# Exploring a minibinder interface with FliT

The target is the flagellar protein FliT from *Dissulfurirhabdus thermomarina*.

Target sequence: MKALHALAEEIRGACRRLRDLSASFPGDRLPEDAALASFREFRRRLFLRLRDLLDRQAEVIGGLGDIPDGCLAPVLSAEMAALREVLDAEAVLRSRMREMGEALRSEMGRLRRGRRGLNGYRRAPSPAARFFEDAV

Starting minibinder: MAVRKRSASFRRLLAKLDKVVKLLMKKSKSKGEKKLVREWNDLAKEIVKVFMDYDDDFDDLSVNERLRKYLREDREE

Every structure and outcome here comes from computational prediction, and none has been confirmed by experiment.

## Along the binder's second helix

What happens when the binder takes W40H, D59E, N64R and R75I together? Its Trp40 lies against the target's Ile61, Leu76 and Met80 and hydrogen-bonds to Glu79, while the other three meet the target's Arg40, Leu104, Leu111 and Arg115. The design ranks about the same, so the starting sequence remains the template, the best design so far. Histidine keeps the hydrogen bond and Glu59 keeps a salt bridge, which may explain the tolerance.

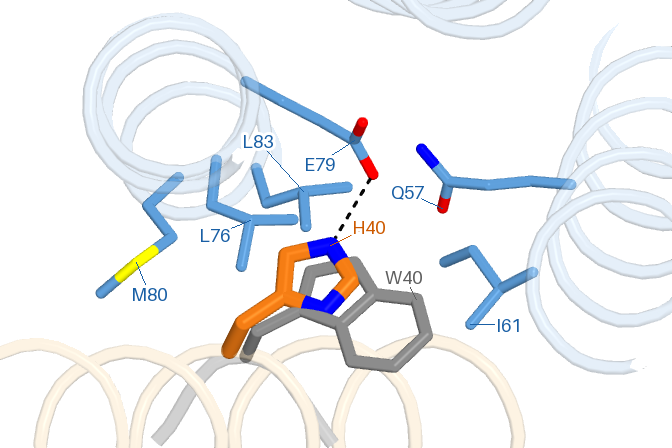
W40H near the target's Leu76, Glu79 and Met80, with the old side chain gray, the new one orange and target residues blue. The close-ups each come from a single predicted structure, whose polar contacts are dashed; the text counts only contacts that most of the models share.

How does the binder fare with F51Q, D59M, E65A and D74L? The original residues touch the target's Arg44 and Phe47, Arg40, Leu30 and Arg115, respectively. This round ranks far worse. Gln51 still meets the target's Phe47, but an aromatic ring and the salt bridges from positions 59 and 74 vanish together, so no single loss can be blamed.

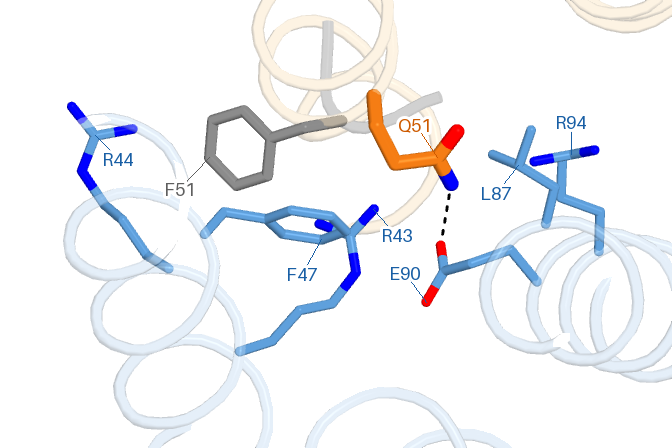
F51Q beside the target's Arg43, Arg44 and Phe47.

Can L71E put a charge where the binder's leucine rests on the target's Met108 and Leu111? The ranking hardly moves. Glu71 finds no lasting partner, suggesting that the leucine contributes little.

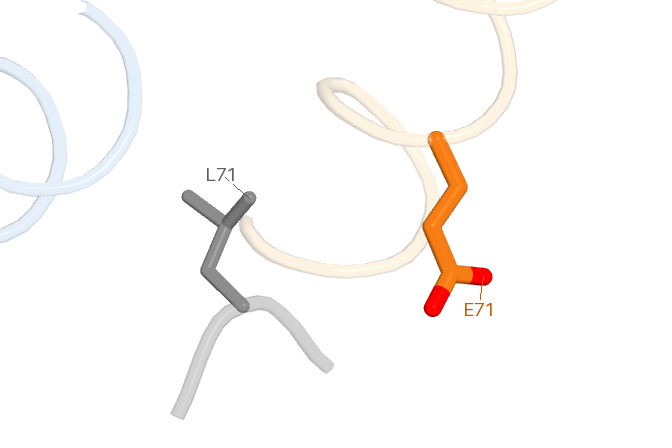
L71E, with the old binder superimposed on the new pose.

What does D74E do, lengthening an acid that pairs with the target's Arg115? Again the ranking holds. The salt bridge disappears, so it is probably dispensable.

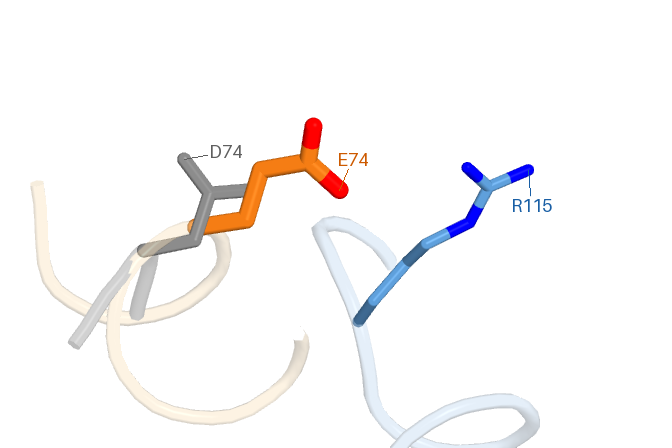
D74E near the target's Arg115.

Now consider Y54A: what follows from removing a binder ring that lies along the target's Glu90 and Arg94 and hydrogen-bonds to Glu90? The design ranks better, and Y54A enters the template. Alanine only grazes this patch, while the binder's Val50 gains contact with the target's Leu87. Perhaps the bulky tyrosine kept the helix from settling.

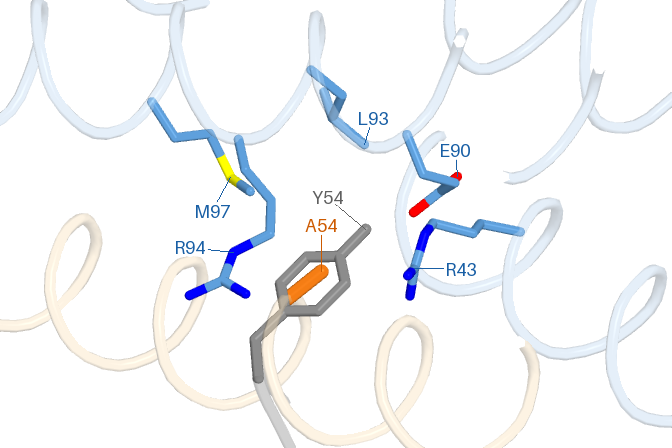
Y54A facing the target's Arg43, Glu90, Arg94 and Met97.

Would W40R suit the site where the binder's tryptophan touches the target's Leu76, Glu79 and Met80? It ranks worse. Arginine forms a salt bridge with Glu79 and a hydrogen bond with Gln57 but leaves Leu76. The new polar contacts seem a poor substitute for a flat ring on this largely nonpolar surface.

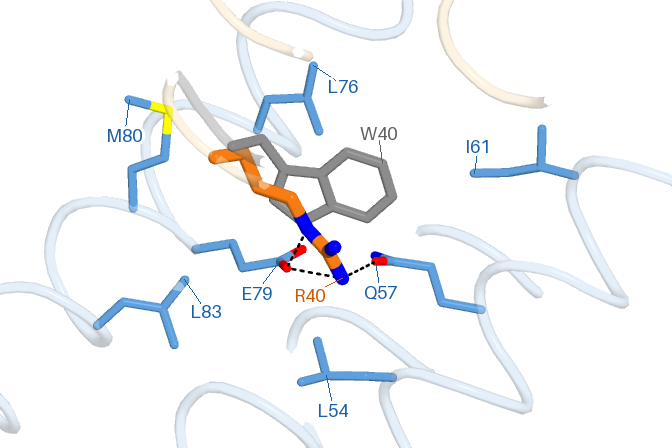
W40R among the target's Gln57, Leu76, Glu79 and Met80.

How does L71E behave in the current template, where the leucine touches the target's Met108, Leu111 and Arg112? There is no real change in rank. This time the glutamate pairs with Arg112 and Arg115, so neither kind of contact appears decisive here.

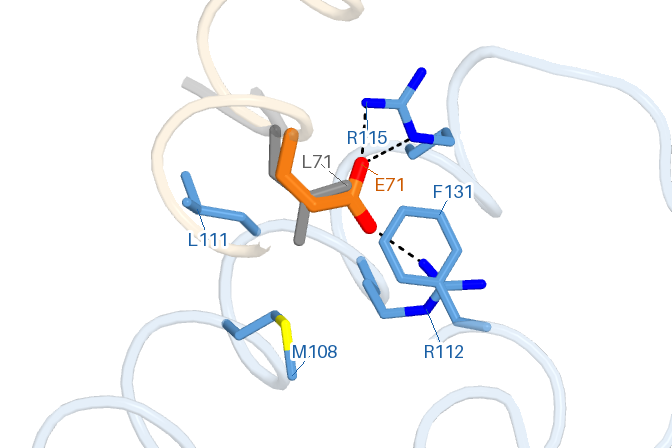
L71E near the target's Met108, Leu111, Arg112 and Arg115.

## Contacts from both helices

What if L13K, L43H, L71D and E77R arrive together? The binder's Leu13 touches the target's Arg51, Leu54 and Asp55, and its Leu43 touches Met80, Leu83 and Arg84. Leu71 sits as before, and Glu77 has no regular partner. The combination ranks far worse. Lys13 brings a positive charge close to the target's Arg51, and His43 loses Met80. Making these nonpolar positions polar is a plausible cause, though neither change is isolated.

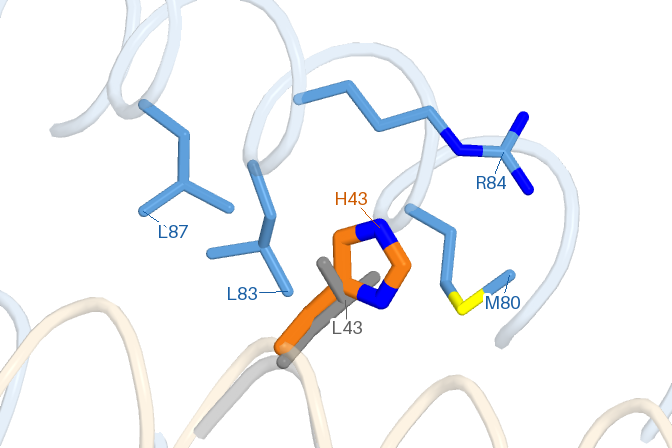
L43H beside the target's Met80, Leu83 and Arg84.

What comes of D55N, L67M, R68K and R72E? The binder's Asp55 pairs with the target's Arg40, Leu67 skims Met108, and both arginines pair with Glu107. The result ranks level with the template. All those salt bridges go, and Glu72 even faces a like charge, hinting that these pairings carry little weight.

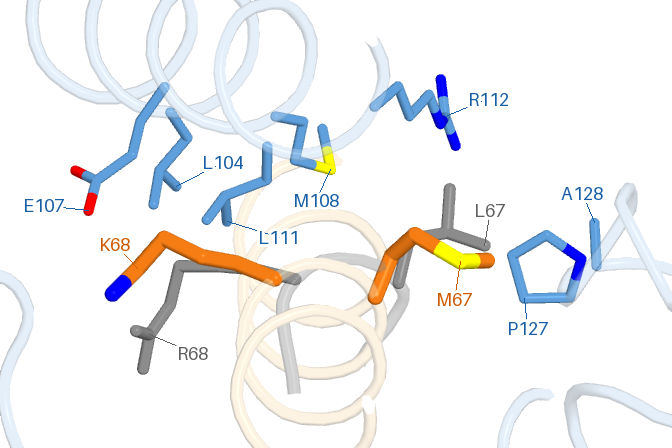
R68K and L67M near the target's Leu104, Glu107 and Met108.

Is there room for L13F where the binder's leucine meets the target's Arg51, Leu54 and Asp55? The design ranks worse. Phenylalanine reaches only the same partners, while the binder's Ser9 and Lys16 lose some contact. In this setting, the ring may disturb its neighbors without finding new surface.

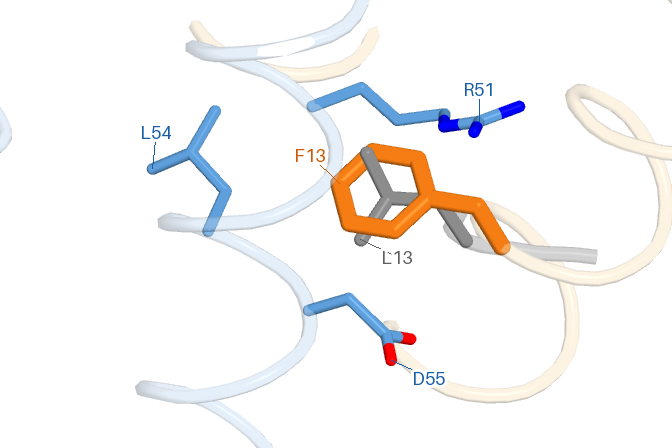
L13F against the target's Arg51, Leu54 and Asp55.

Does D59E alone alter the binder's pairing with the target's Arg40? The ranking stays put. Glutamate makes the same salt bridge, so either acid seems to serve.

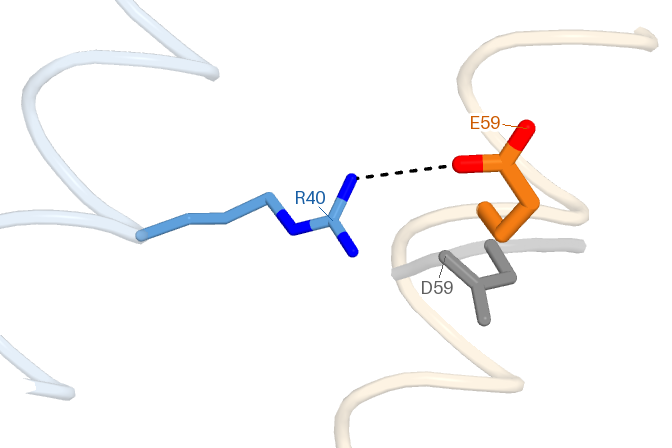
D59E beside the target's Arg40.

## The turn and the helices it joins

What about E33T, near the start of the binder's second helix? The glutamate sits close to the target's Asp69, a like charge, and hydrogen-bonds to the backbone of Gly70 and Leu72. The mutant ranks worse. Threonine touches the target's Ile67 instead, and the binder adopts a different pose. The longer side chain probably helps fix the binder's position through those backbone bonds.

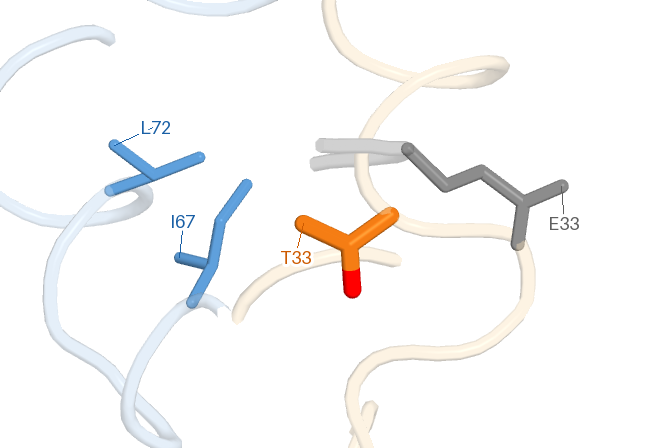
E33T near the target's Ile67 and Leu72, with the old binder superimposed on the new pose.

How do M1K, S30G, F58L and D74E work as a group? The binder's Met1 has no lasting contact, Ser30 brushes the target's Asp69, and Asp74 pairs with Arg115. Phe58 nestles among the target's Leu36, Phe39, Arg40, Arg43 and Met97. This design ranks far worse. The pose shifts, and Leu58 retains only Arg40. Lost packing or a more flexible turn could be responsible, but this round cannot separate them.

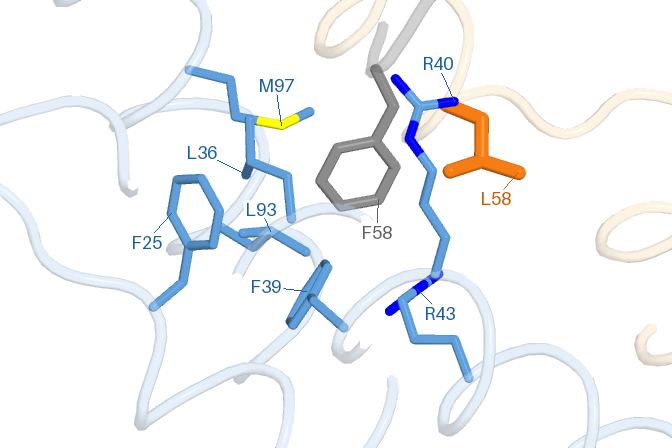
F58L among the target's Leu36, Phe39, Arg40, Arg43 and Met97.

Does W40R behave differently alongside D57Y, D74E and R75I? The binder's Trp40 has its usual partners, Asp57 meets the target's Arg94 and Met97, and the last two meet Arg115 and Leu111. The set ranks worse. Arg40 in the binder again leaves the target's Leu76, and Tyr57 gives up a salt bridge. The earlier result with W40R makes it a likely contributor.

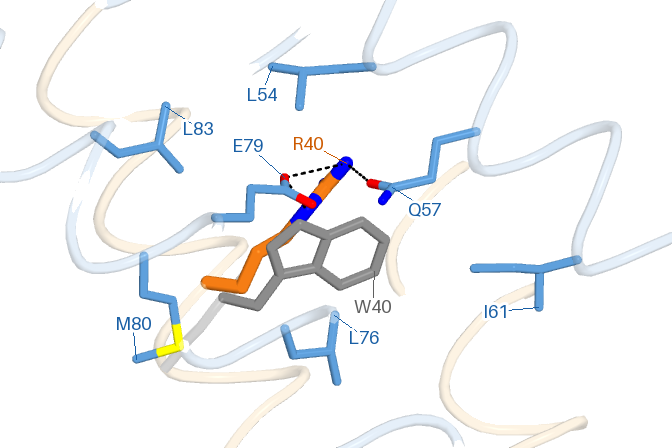
W40R near the target's Gln57, Leu76, Glu79 and Met80.

What does K16F do where the binder's lysine touches the target's Ala58 and forms salt bridges with Asp55 and Glu59? It ranks worse than the template. Phenylalanine lies against Leu54 and Asp55 but cannot pair with acids, so this patch seems to favor a positive charge.

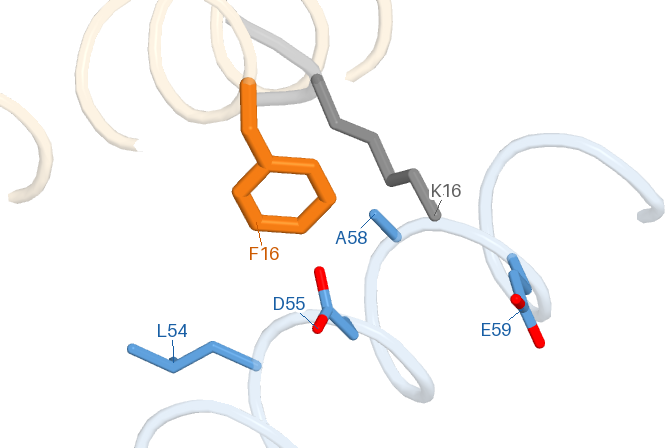
K16F beside the target's Leu54, Asp55, Ala58 and Glu59.

## The target's central helical face

What happens when L13F and F58L return with M52F and E65L? The binder's Leu13 and Phe58 have the partners already described, Met52 has none, and Glu65 touches the target's Leu30. The design ranks better, and all four mutations join the template. Phe13 and Phe52 both reach the target's Phe47, Leu58 adds Phe25 while losing Leu36, and Leu65 extends to Pro31 and Leu104. Broader nonpolar contact probably helps, although no one mutation can take the credit. L13F ranked worse alone, so its effect appears to depend on its surroundings.

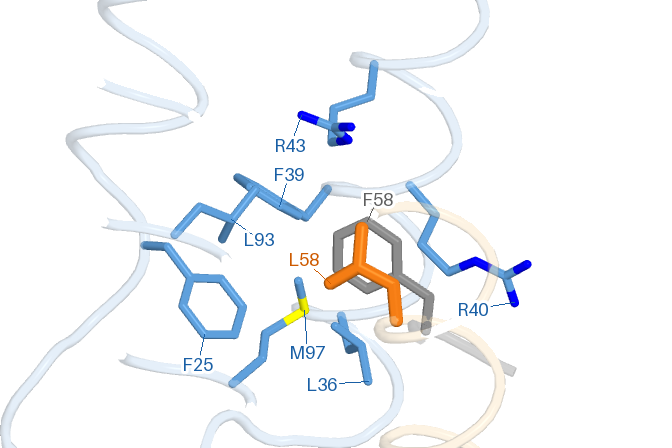
F58L among the target's Phe25, Phe39, Arg40, Arg43 and Met97.

Does D53E matter, given that the binder's aspartate only just reaches the target's Arg94? The rank is essentially unchanged. Glutamate forms a salt bridge with Arg94, but that apparently adds little.

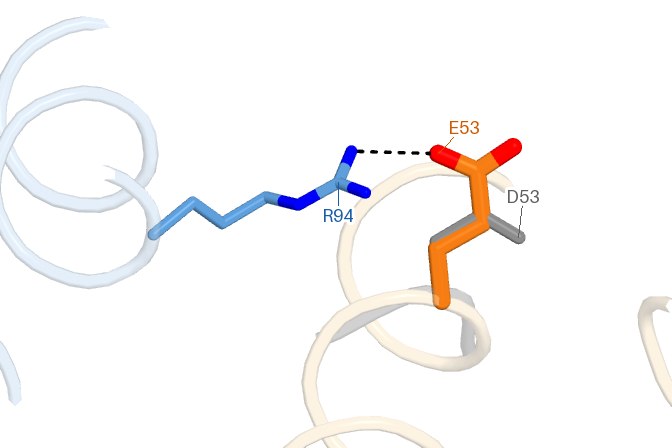
D53E beside the target's Arg94.

How does the template respond to L36F, E39L, W40F and L65G? The binder's Leu36 and Trp40 both cover the target's Leu76 and Met80, Glu39 grazes Met80, and Leu65 touches Leu30, Pro31 and Leu104. The variant ranks worse. Phe36 leaves Leu76, Phe40 cannot hydrogen-bond to Glu79, and Gly65 gives up most of its contact and may weaken the helix. Any of these could contribute.

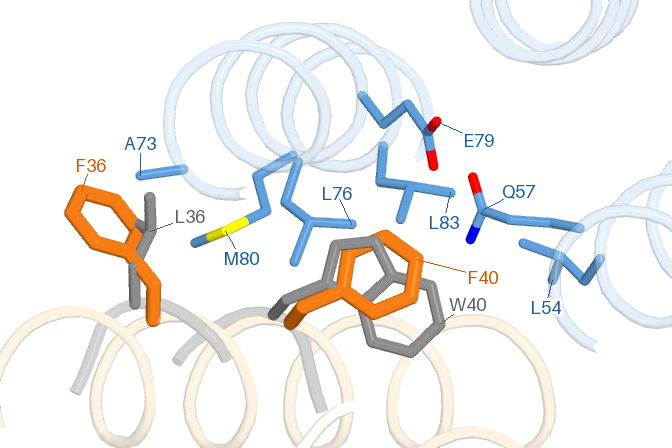
W40F and L36F near the target's Ala73, Leu76, Glu79 and Met80.

What does I47F bring to a site where the binder's isoleucine touches the target's Leu83, Val86 and Leu87? It ranks better and is kept. The ring leaves Leu87 but reaches the target's Leu18, Phe47 and Leu50, probably filling the hydrophobic space between helices more completely.

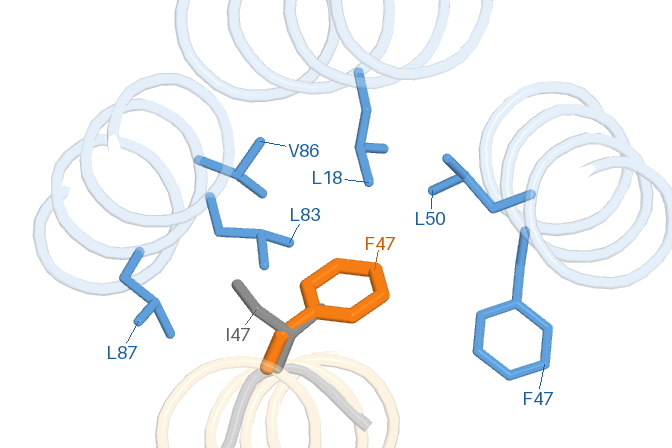
I47F among the target's Leu18, Phe47, Leu50, Leu83 and Val86.

## What FliT wants from a binder

The best design carries L13F, I47F, M52F, Y54A, F58L and E65L. It ranks far better than the start, and its interface is predicted with confidence.

Final sequence: MAVRKRSASFRRFLAKLDKVVKLLMKKSKSKGEKKLVREWNDLAKEFVKVFFDADDDLDDLSVNLRLRKYLREDREE

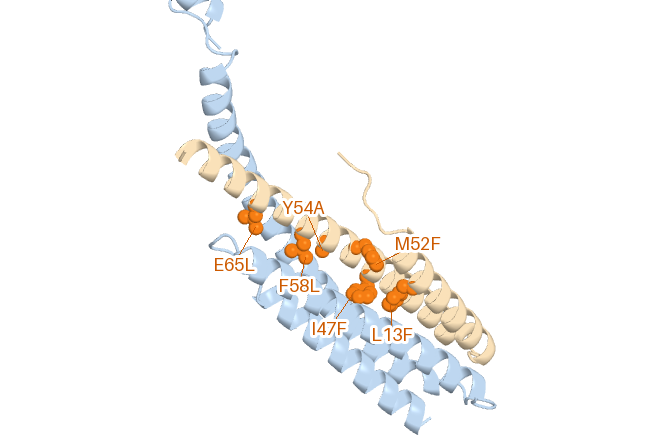
The final complex, with the target pale blue, the binder pale orange and the mutated side chains as orange spheres.

The predictions favor a broad nonpolar core around the target's Phe47, built from phenylalanines at binder positions 13, 47, 51 and 52. Leucines at 43, 58 and 65 extend that surface, and Trp40 covers the target's Leu76 and Met80 while hydrogen-bonding to Glu79. The clearest single gains come from a ring at 47 and a small side chain at 54, whereas the changes at 13, 52, 58 and 65 are supported only as a set.

Among the binder's polar residues, the predictions favor keeping Lys16 opposite the target's Asp55 and Glu33 against the backbone around Gly70. Salt bridges from binder positions 53, 55, 68, 72 and 74 appear to matter little. They argue against arginine at 40, threonine at 33, phenylalanine at 16 and, less certainly, polar replacements at 13, 43 and 51.